The target is a CASTOR ACT domain-containing protein from an unclassified Erythrobacter.

Target sequence: MLTGLDPEMSSRAWCFHVLDEDGLIPQTAFAVIREAEGTCAILPAEVAPSSAPRFAKITLRVQSDLGGVGLTSAVSNTLAMSGIACNVIAALNHDHLLVPWDHRERAFKLLEKLSLDARR

Starting minibinder sequence: GLRIDIELLSVKLTRKDNVTTFNLTLRARYRRDDEEEEKEAILEFYARKEYDEDVSEEEIEEEDEKVAKRVIKTAKRYARDKAENVAAKEAQ

The two are predicted to dock like this:
Amino acid sequence: MLTGLDPEMSSRAWCFHVLDEDGLIPQTAFAVIREAEGTCAILPAEVAPSSAPRFAKITLRVQSDLGGVGLTSAVSNTLAMSGIACNVIAALNHDHLLVPWDHRERAFKLLEKLSLDARR
Amino acid sequence: GLRIDIELLSVKLTRKDNVTTFNLTLRARYRRDDEEEEKEAILEFYARKEYDEDVSEEEIEEEDEKVAKRVIKTAKRYARDKAENVAAKEAQ
């Protein structure tokens, strides 16, 4: 059962990026994930070519529950039902959603509606 | 035309236990040939190198020097790429 999400959208666009082999990380990185293909980082979009896919970052300001089973599913399903991709970074305190930049306003409104319905 | 100047402002190494952390600060200045305004950005980076417990301090120091040289080069390339990408987007 959702009890409210309190979504907040970052004003900047973000990109997924593969870092160089030497492990250098820009301080502006939101997240760094080591994969078999290399180290992925979520960086502000200004460092990427204009052809790179851009994402909006929406933080769910409710406290994250790493042991819970409902929040991520409900959020992802809600966005999927409207044709919006959802990339979830589940962190210790909050879940962060990366959605396509062009869909960010629709995604945010859907999350606000979901948040309001849960508070009722 | 785009003029780009990348300056290394600092490289600081911090060692704790078997980990060296490298903190780099660079200044990027750029200006398109058809503009008078020069733009400036400060870019900050970090890197970590973790060593096995049986690596001596002398070996760590030697390897840290090599790592520092590599990460400085990479940071300068990143800063140049960033300046180029920002300038290209502003021209659109």

Nothing was measured in a laboratory: every structure and every effect described here was computed.

The first mutant changed the binder's Lys82 to Phe. The lysine lay in the binder's helix, against Val47 in a helix of the target. The predicted effect was strongly positive, and this mutant became the running best. Phe82 packed against both Glu46 and Val47 of the target and made a backbone-to-backbone hydrogen bond with Glu46. An aromatic ring probably covered the nonpolar valine better than a flexible, charged chain had. Farther along the interface, the binder's Val67 and Arg70 came into contact with the target's Asp22.

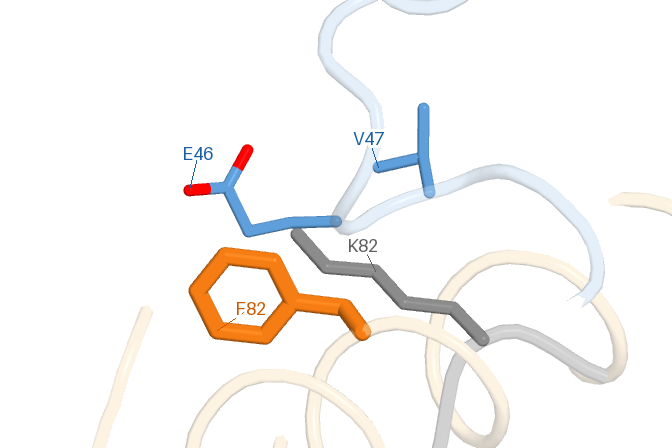
Lys82 to Phe beside the target's Glu46 and Val47, with the old side chain in gray, the new one in orange and target residues in blue. Only one of the repeated predictions is pictured each time, with dashes for its possible hydrogen bonds; a bond that most other predictions lack is treated as absent in the text.

Glu58 to Ala altered a position in the binder's helix that had no steady contact with the target. The mutant ranked level with the running best and was not kept. The alanine also stayed clear of the target, and a salt bridge elsewhere, from the binder's Lys89 to the target's Glu46, disappeared at no evident cost.

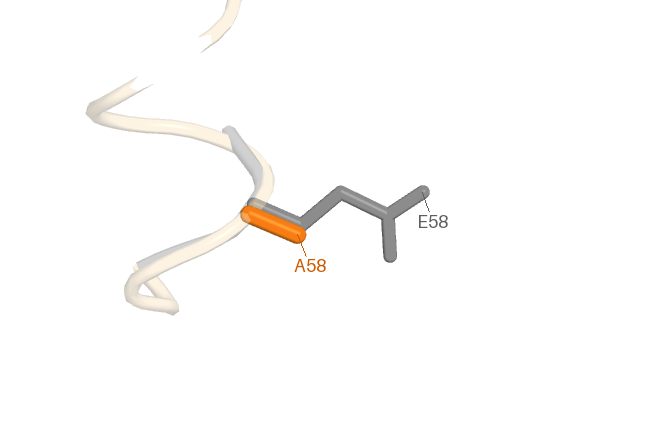
Glu58 to Ala, with no target residue near enough to be drawn.

In the binder's third strand, Phe45 rested on the target loop formed by Leu24, Ile25 and Pro26. Swapping Phe45 to Trp was predicted to impair binding severely, and the swap was discarded. Tryptophan touched the same residues, but the binder's helix shifted its contacts around the target's Asp20 and Asp22, with Val67 and Leu24's binder neighbor Val71 both losing Asp22. The larger ring may have been too bulky to let strand and helix settle on the loop together.

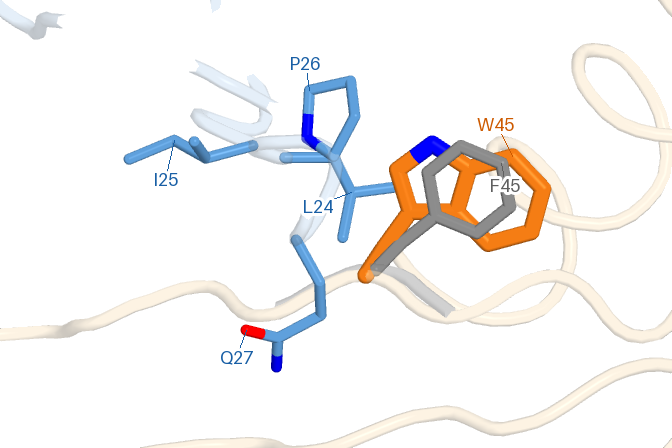
Phe45 to Trp against the target's Leu24, Ile25, Pro26 and Gln27.

Another mutant combined Phe45 to Leu with Ala75 to Tyr. The phenylalanine covered the loop just described, while the alanine, in the binder's helix, only grazed the target's Leu24. The pair ranked far worse than the running best and was dropped. No reliable bound arrangement emerged, so there were no new contacts to examine. Loss of the ring at 45, crowding at 75, or both could have been responsible.

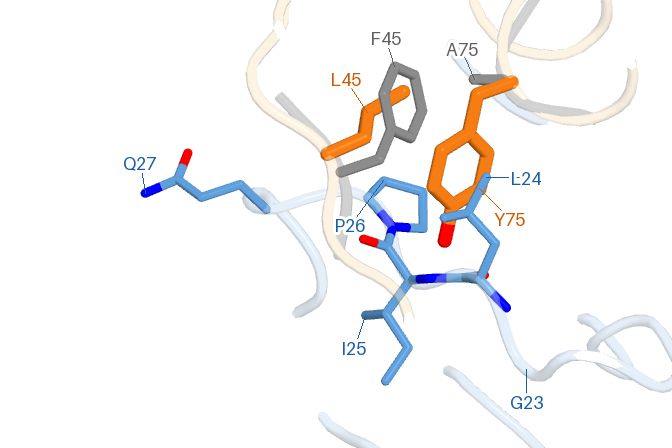
Phe45 to Leu and Ala75 to Tyr, laid onto the earlier design's pose near target residues Gly23 through Gln27.

Asp81 to Trp replaced a residue of the binder's helix that lightly brushed the target from Glu46 to Pro49. The predicted effect was neutral, leaving the running best in place. Tryptophan packed on the target's His17, Val47, Ala48 and Pro49, but the binder's Val67 and Arg70 let go of the target's Asp22. A gain in one area may have been offset in the other.

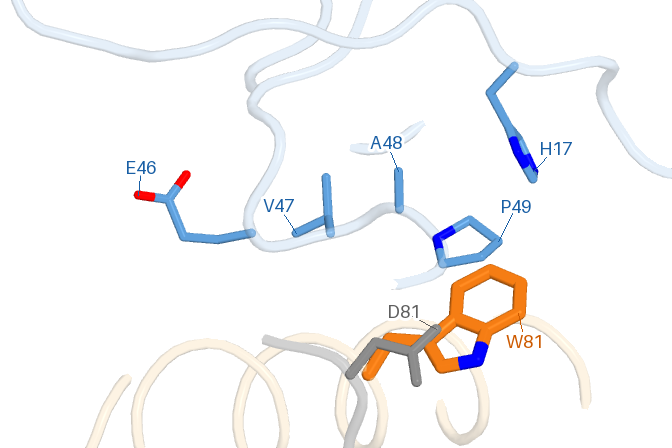
Asp81 to Trp among the target's His17, Glu46, Val47, Ala48 and Pro49.

Val71 to Leu and Asp81 to Asn were then made together in the binder's helix. The valine packed on the target's Asp22 and Leu24, and the aspartate had only its glancing contacts. This combination was expected to help, and it became the running best. Leu71 kept the valine's partners, while Asn81 hydrogen-bonded to the backbone of the target's Val47 and packed on Val47 and Ala48. The binder's Tyr78 also reached the target's Leu43. Leucine may have filled its space more fully, and asparagine offered a hydrogen-bond donor while removing a negative charge near the target's Glu46. Neither swap was tested alone, so the credit could not be divided.

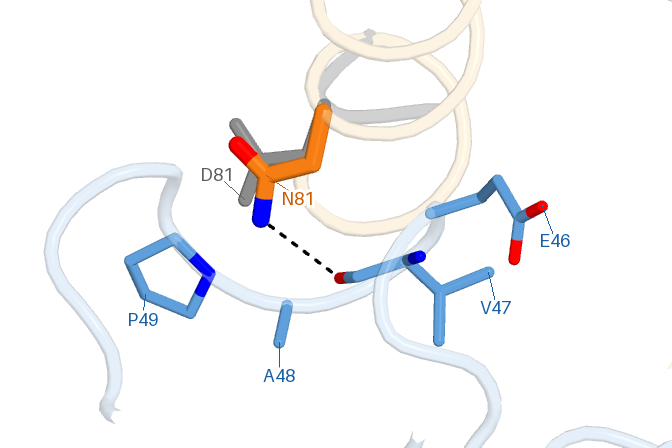
Asp81 to Asn beside the target's Glu46, Val47, Ala48 and Pro49.

The binder's Glu44, in the third strand, packed on the target's Gln27 and shared a backbone-to-backbone hydrogen bond with it. Changing Glu44 to Thr made no appreciable difference to the ranking and was not carried forward. Threonine preserved both interactions. Since the hydrogen bond used main-chain atoms, it probably had little need of the glutamate's length or charge.

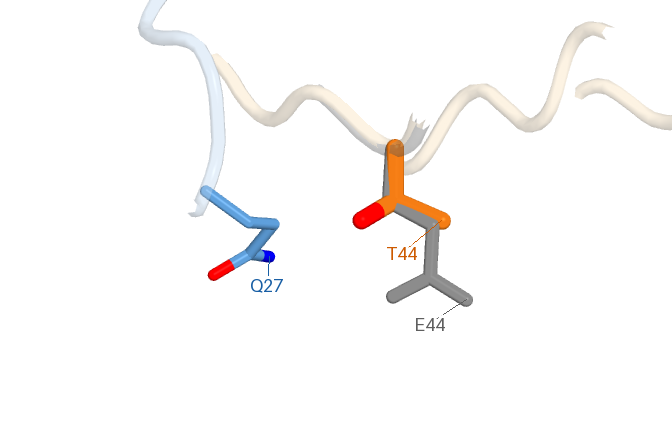
Glu44 to Thr next to the target's Gln27.

Val86 to Thr put a hydroxyl in place of a methyl group where the binder's helix leaned on the target's Glu46. The swap was expected neither to help nor to hurt, and valine was retained. Threonine made only faint contact with Glu46, which suggested that packing at this position contributed little.

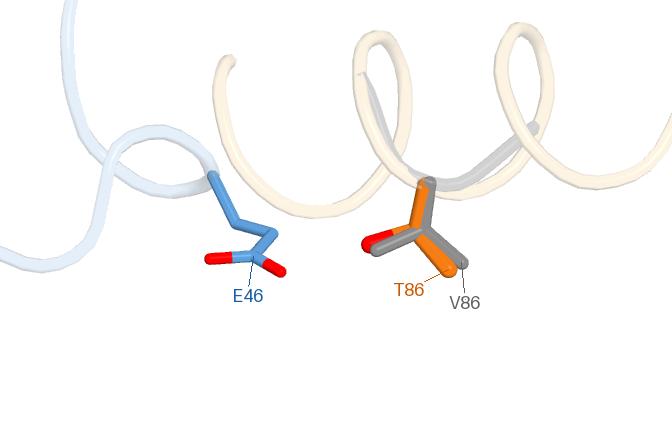
Val86 to Thr near the target's Glu46.

One helical turn from position 81, the binder's Asn85 hydrogen-bonded to the backbone of the target's Ala45, Glu46 and Ala48, and also packed on Glu46. With Asn85 to Arg, the design ranked lower, so the asparagine stayed. Arginine bonded to the backbone of Ala45, Ala48 and Pro49 and reached Ser50, but gave up the hydrogen bond to Glu46. Meanwhile, the binder's Tyr78 lost the target's Leu43, and its Val86 lost Glu46. The compact amide probably fitted this stretch of backbone more closely, whereas the long arginine may have displaced neighboring contacts.

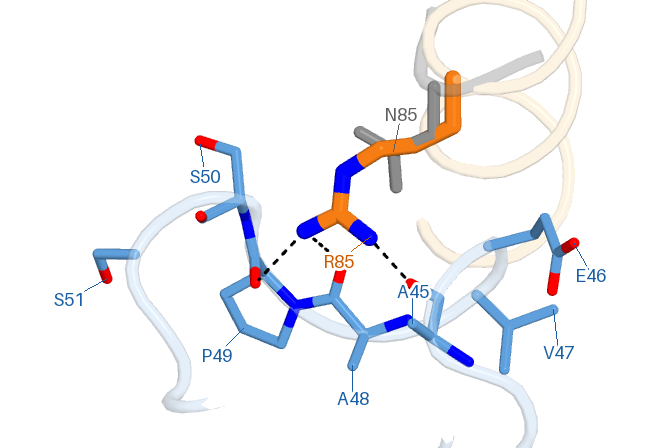
Asn85 to Arg alongside target residues Ala45 through Ser51.

Asn18 to Gln was paired with Val67 to Arg. The asparagine sat in a binder loop with no lasting target contact, and the valine, in the helix, packed on the target's Asp22. Predicted binding was essentially unchanged, and neither swap was adopted. Gln18 remained out of contact, while Arg67 kept the packing and added a salt bridge to Asp22. The binder's Arg70 already paired with that aspartate, so another positive charge may have had little to add.

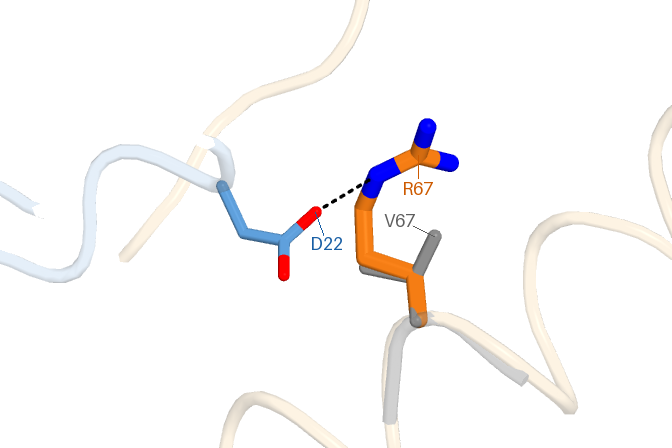
Val67 to Arg beside the target's Asp22.

The next mutant carried Glu44 to Arg and Tyr78 to Leu. The glutamate lay against the target's Gln27. The tyrosine reached from the binder's helix to the target's His17, Leu24, Pro26, Leu43 and Val47, and hydrogen-bonded to His17. The predicted effect was negative, and the running best stood. Arg44 kept the contacts with Gln27, but Leu78 touched only Val47, and the binder's Asn85 lost its bond to the target's Ala45. Removing the tyrosine's broad ring and hydroxyl was the likelier cause, although a cost from the arginine could not be excluded.

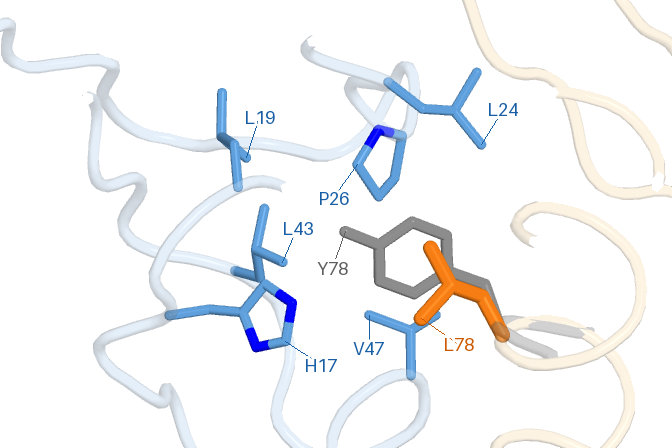
Tyr78 to Leu among the target's His17, Leu19, Leu24, Pro26, Leu43 and Val47.

Glu44 to Asp and Glu57 to Asp shortened two acidic side chains of the binder, the first touching the target's Gln27 and the second lying in the helix without a steady partner. The mutant ranked neither higher nor lower and was set aside. Asp44 held the same packing and backbone hydrogen bond, and Asp57 stayed away from the interface. This again suggested that the main chain mattered more than the side chain at position 44.

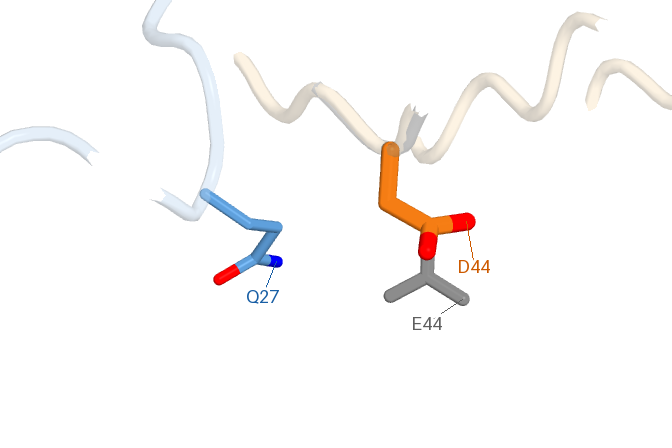
Glu44 to Asp next to the target's Gln27.

Val67 to Arg was also tried alone, replacing the binder valine that rested on the target's Asp22. Its predicted effect was negligible, so the running best kept valine. The salt bridge to Asp22 formed again, along with packing by the binder's Arg70. Charge pairs at a protein surface often gain little because both partners must shed some water, which may have been the case here.

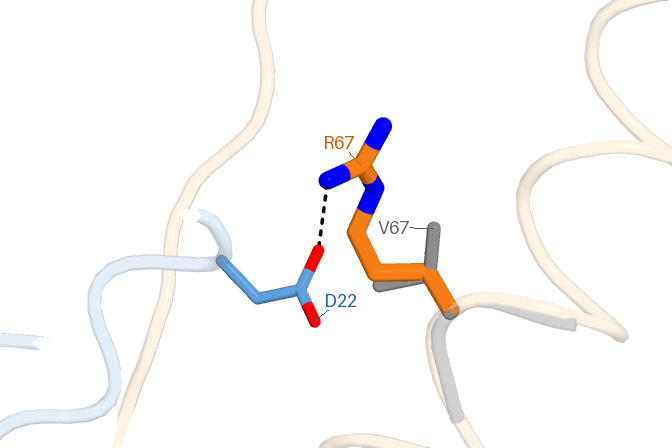
Val67 to Arg as a single swap, beside the target's Asp22.

Ala47 to Glu changed a small residue in the binder's third strand that packed on the target's Leu24. The swap was expected to hurt badly and was rejected. The mutant could not be placed on the target with confidence. A plausible explanation was that glutamate forced a larger, charged group against a nonpolar leucine, in a loop already made acidic by the target's Asp20 and Asp22.

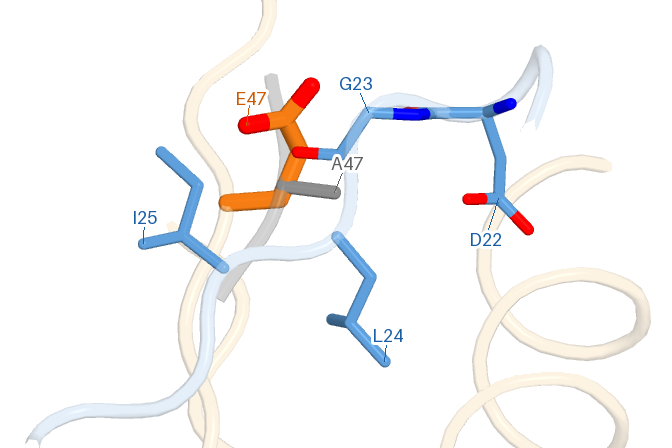
Ala47 to Glu near the target's Asp22, Gly23, Leu24 and Ile25.

Ser56 to Thr added a methyl group in a binder loop that had no regular contact with the target. The ranking held steady, and the swap was not kept. Threonine found no partner either, as might be expected for a conservative change outside the interface.

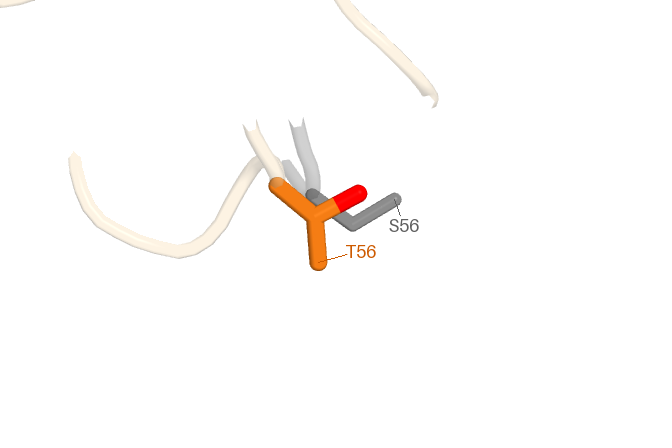
Ser56 to Thr, with no target residue within drawing range.

Phe82 to Trp and Val86 to Met enlarged two neighbors on the binder's helix. Both had packed on the target's Glu46, and the phenylalanine also covered Val47 and made a backbone hydrogen bond with Glu46. Together the swaps were predicted neither to improve nor to impair binding, and the running best remained. Trp82 kept its contacts with Glu46 but lost Val47, and Met86 scarcely reached Glu46. Elsewhere the binder's Arg70 lost its salt bridge to the target's Asp22, while its Arg77 gained one to Asp20. The extra bulk seemed to rearrange contacts without improving the fit.

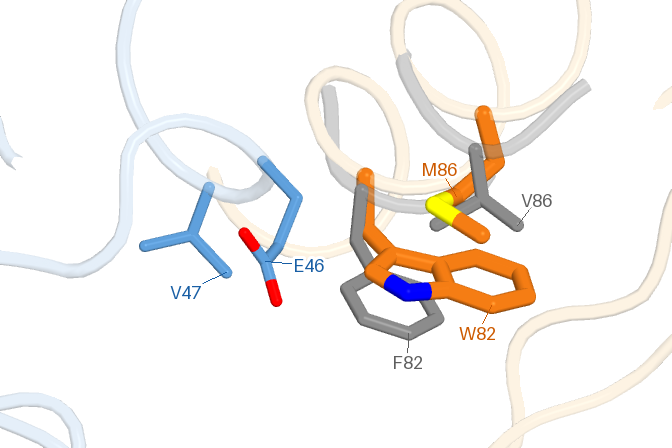
Phe82 to Trp and Val86 to Met beside the target's Glu46 and Val47.

Lys89 to Arg altered a residue near the end of the binder's helix that had no steady target contact in the running best. The mutant ranked about the same and was not adopted. Arginine formed a salt bridge with the target's Glu46, but this pair, probably exposed at the rim of the interface, brought no evident gain.

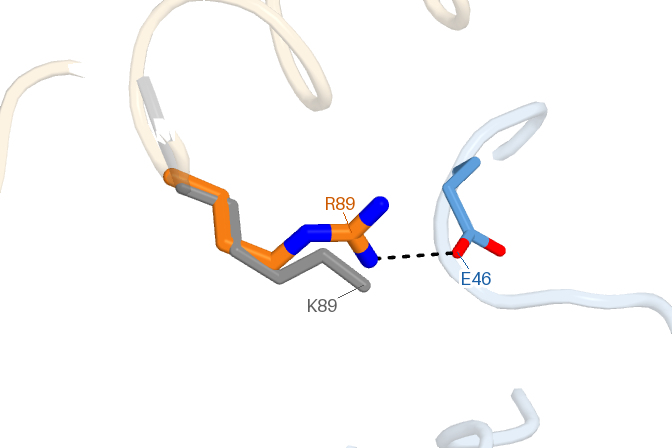
Lys89 to Arg near the target's Glu46.

The best design overall carried Lys82 to Phe, Val71 to Leu and Asp81 to Asn. It ranked far better than the starting design, and its interface was predicted with confidence.

Final sequence: GLRIDIELLSVKLTRKDNVTTFNLTLRARYRRDDEEEEKEAILEFYARKEYDEDVSEEEIEEEDEKVAKRLIKTAKRYARNFAENVAAKEAQ

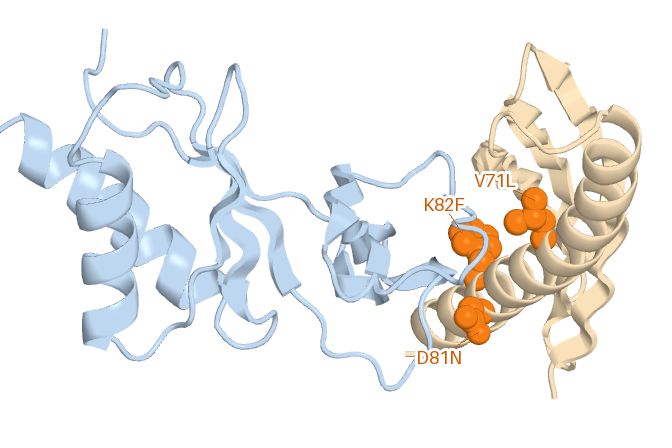
The whole final complex, with the target in pale blue, the binder in pale orange and the side chains that differ from the start as orange spheres.

The predictions favored a binder that held two patches of this target. At the loop from Asp20 to Gln27, binder positions 44 and 46 made backbone hydrogen bonds with the target's Gln27 and Ile25, and position 44 accepted Glu, Thr or Asp. Around the target's Leu24, the favored binder residues were nonpolar and closely sized: Phe at 45, a small Ala at 47 and Leu at 71, the last supported only jointly with Asn81. The binder's Tyr78 linked this loop to the target's His17, Leu43 and Val47, and its ring and hydroxyl appeared worth keeping.

At the second patch, the target's Ala45 to Ala48, the predictions favored an aromatic side chain at binder position 82, where Phe gave the clearest gain, and short amides at 81 and 85 that could hydrogen-bond to the target's backbone. Added salt bridges from 67 or 89, a larger ring at 81 and changes away from the interface offered no predicted advantage. The swaps to avoid were Trp at 45, Glu at 47 and Arg at 85, along with the combinations of Leu45 with Tyr75 and of Arg44 with Leu78.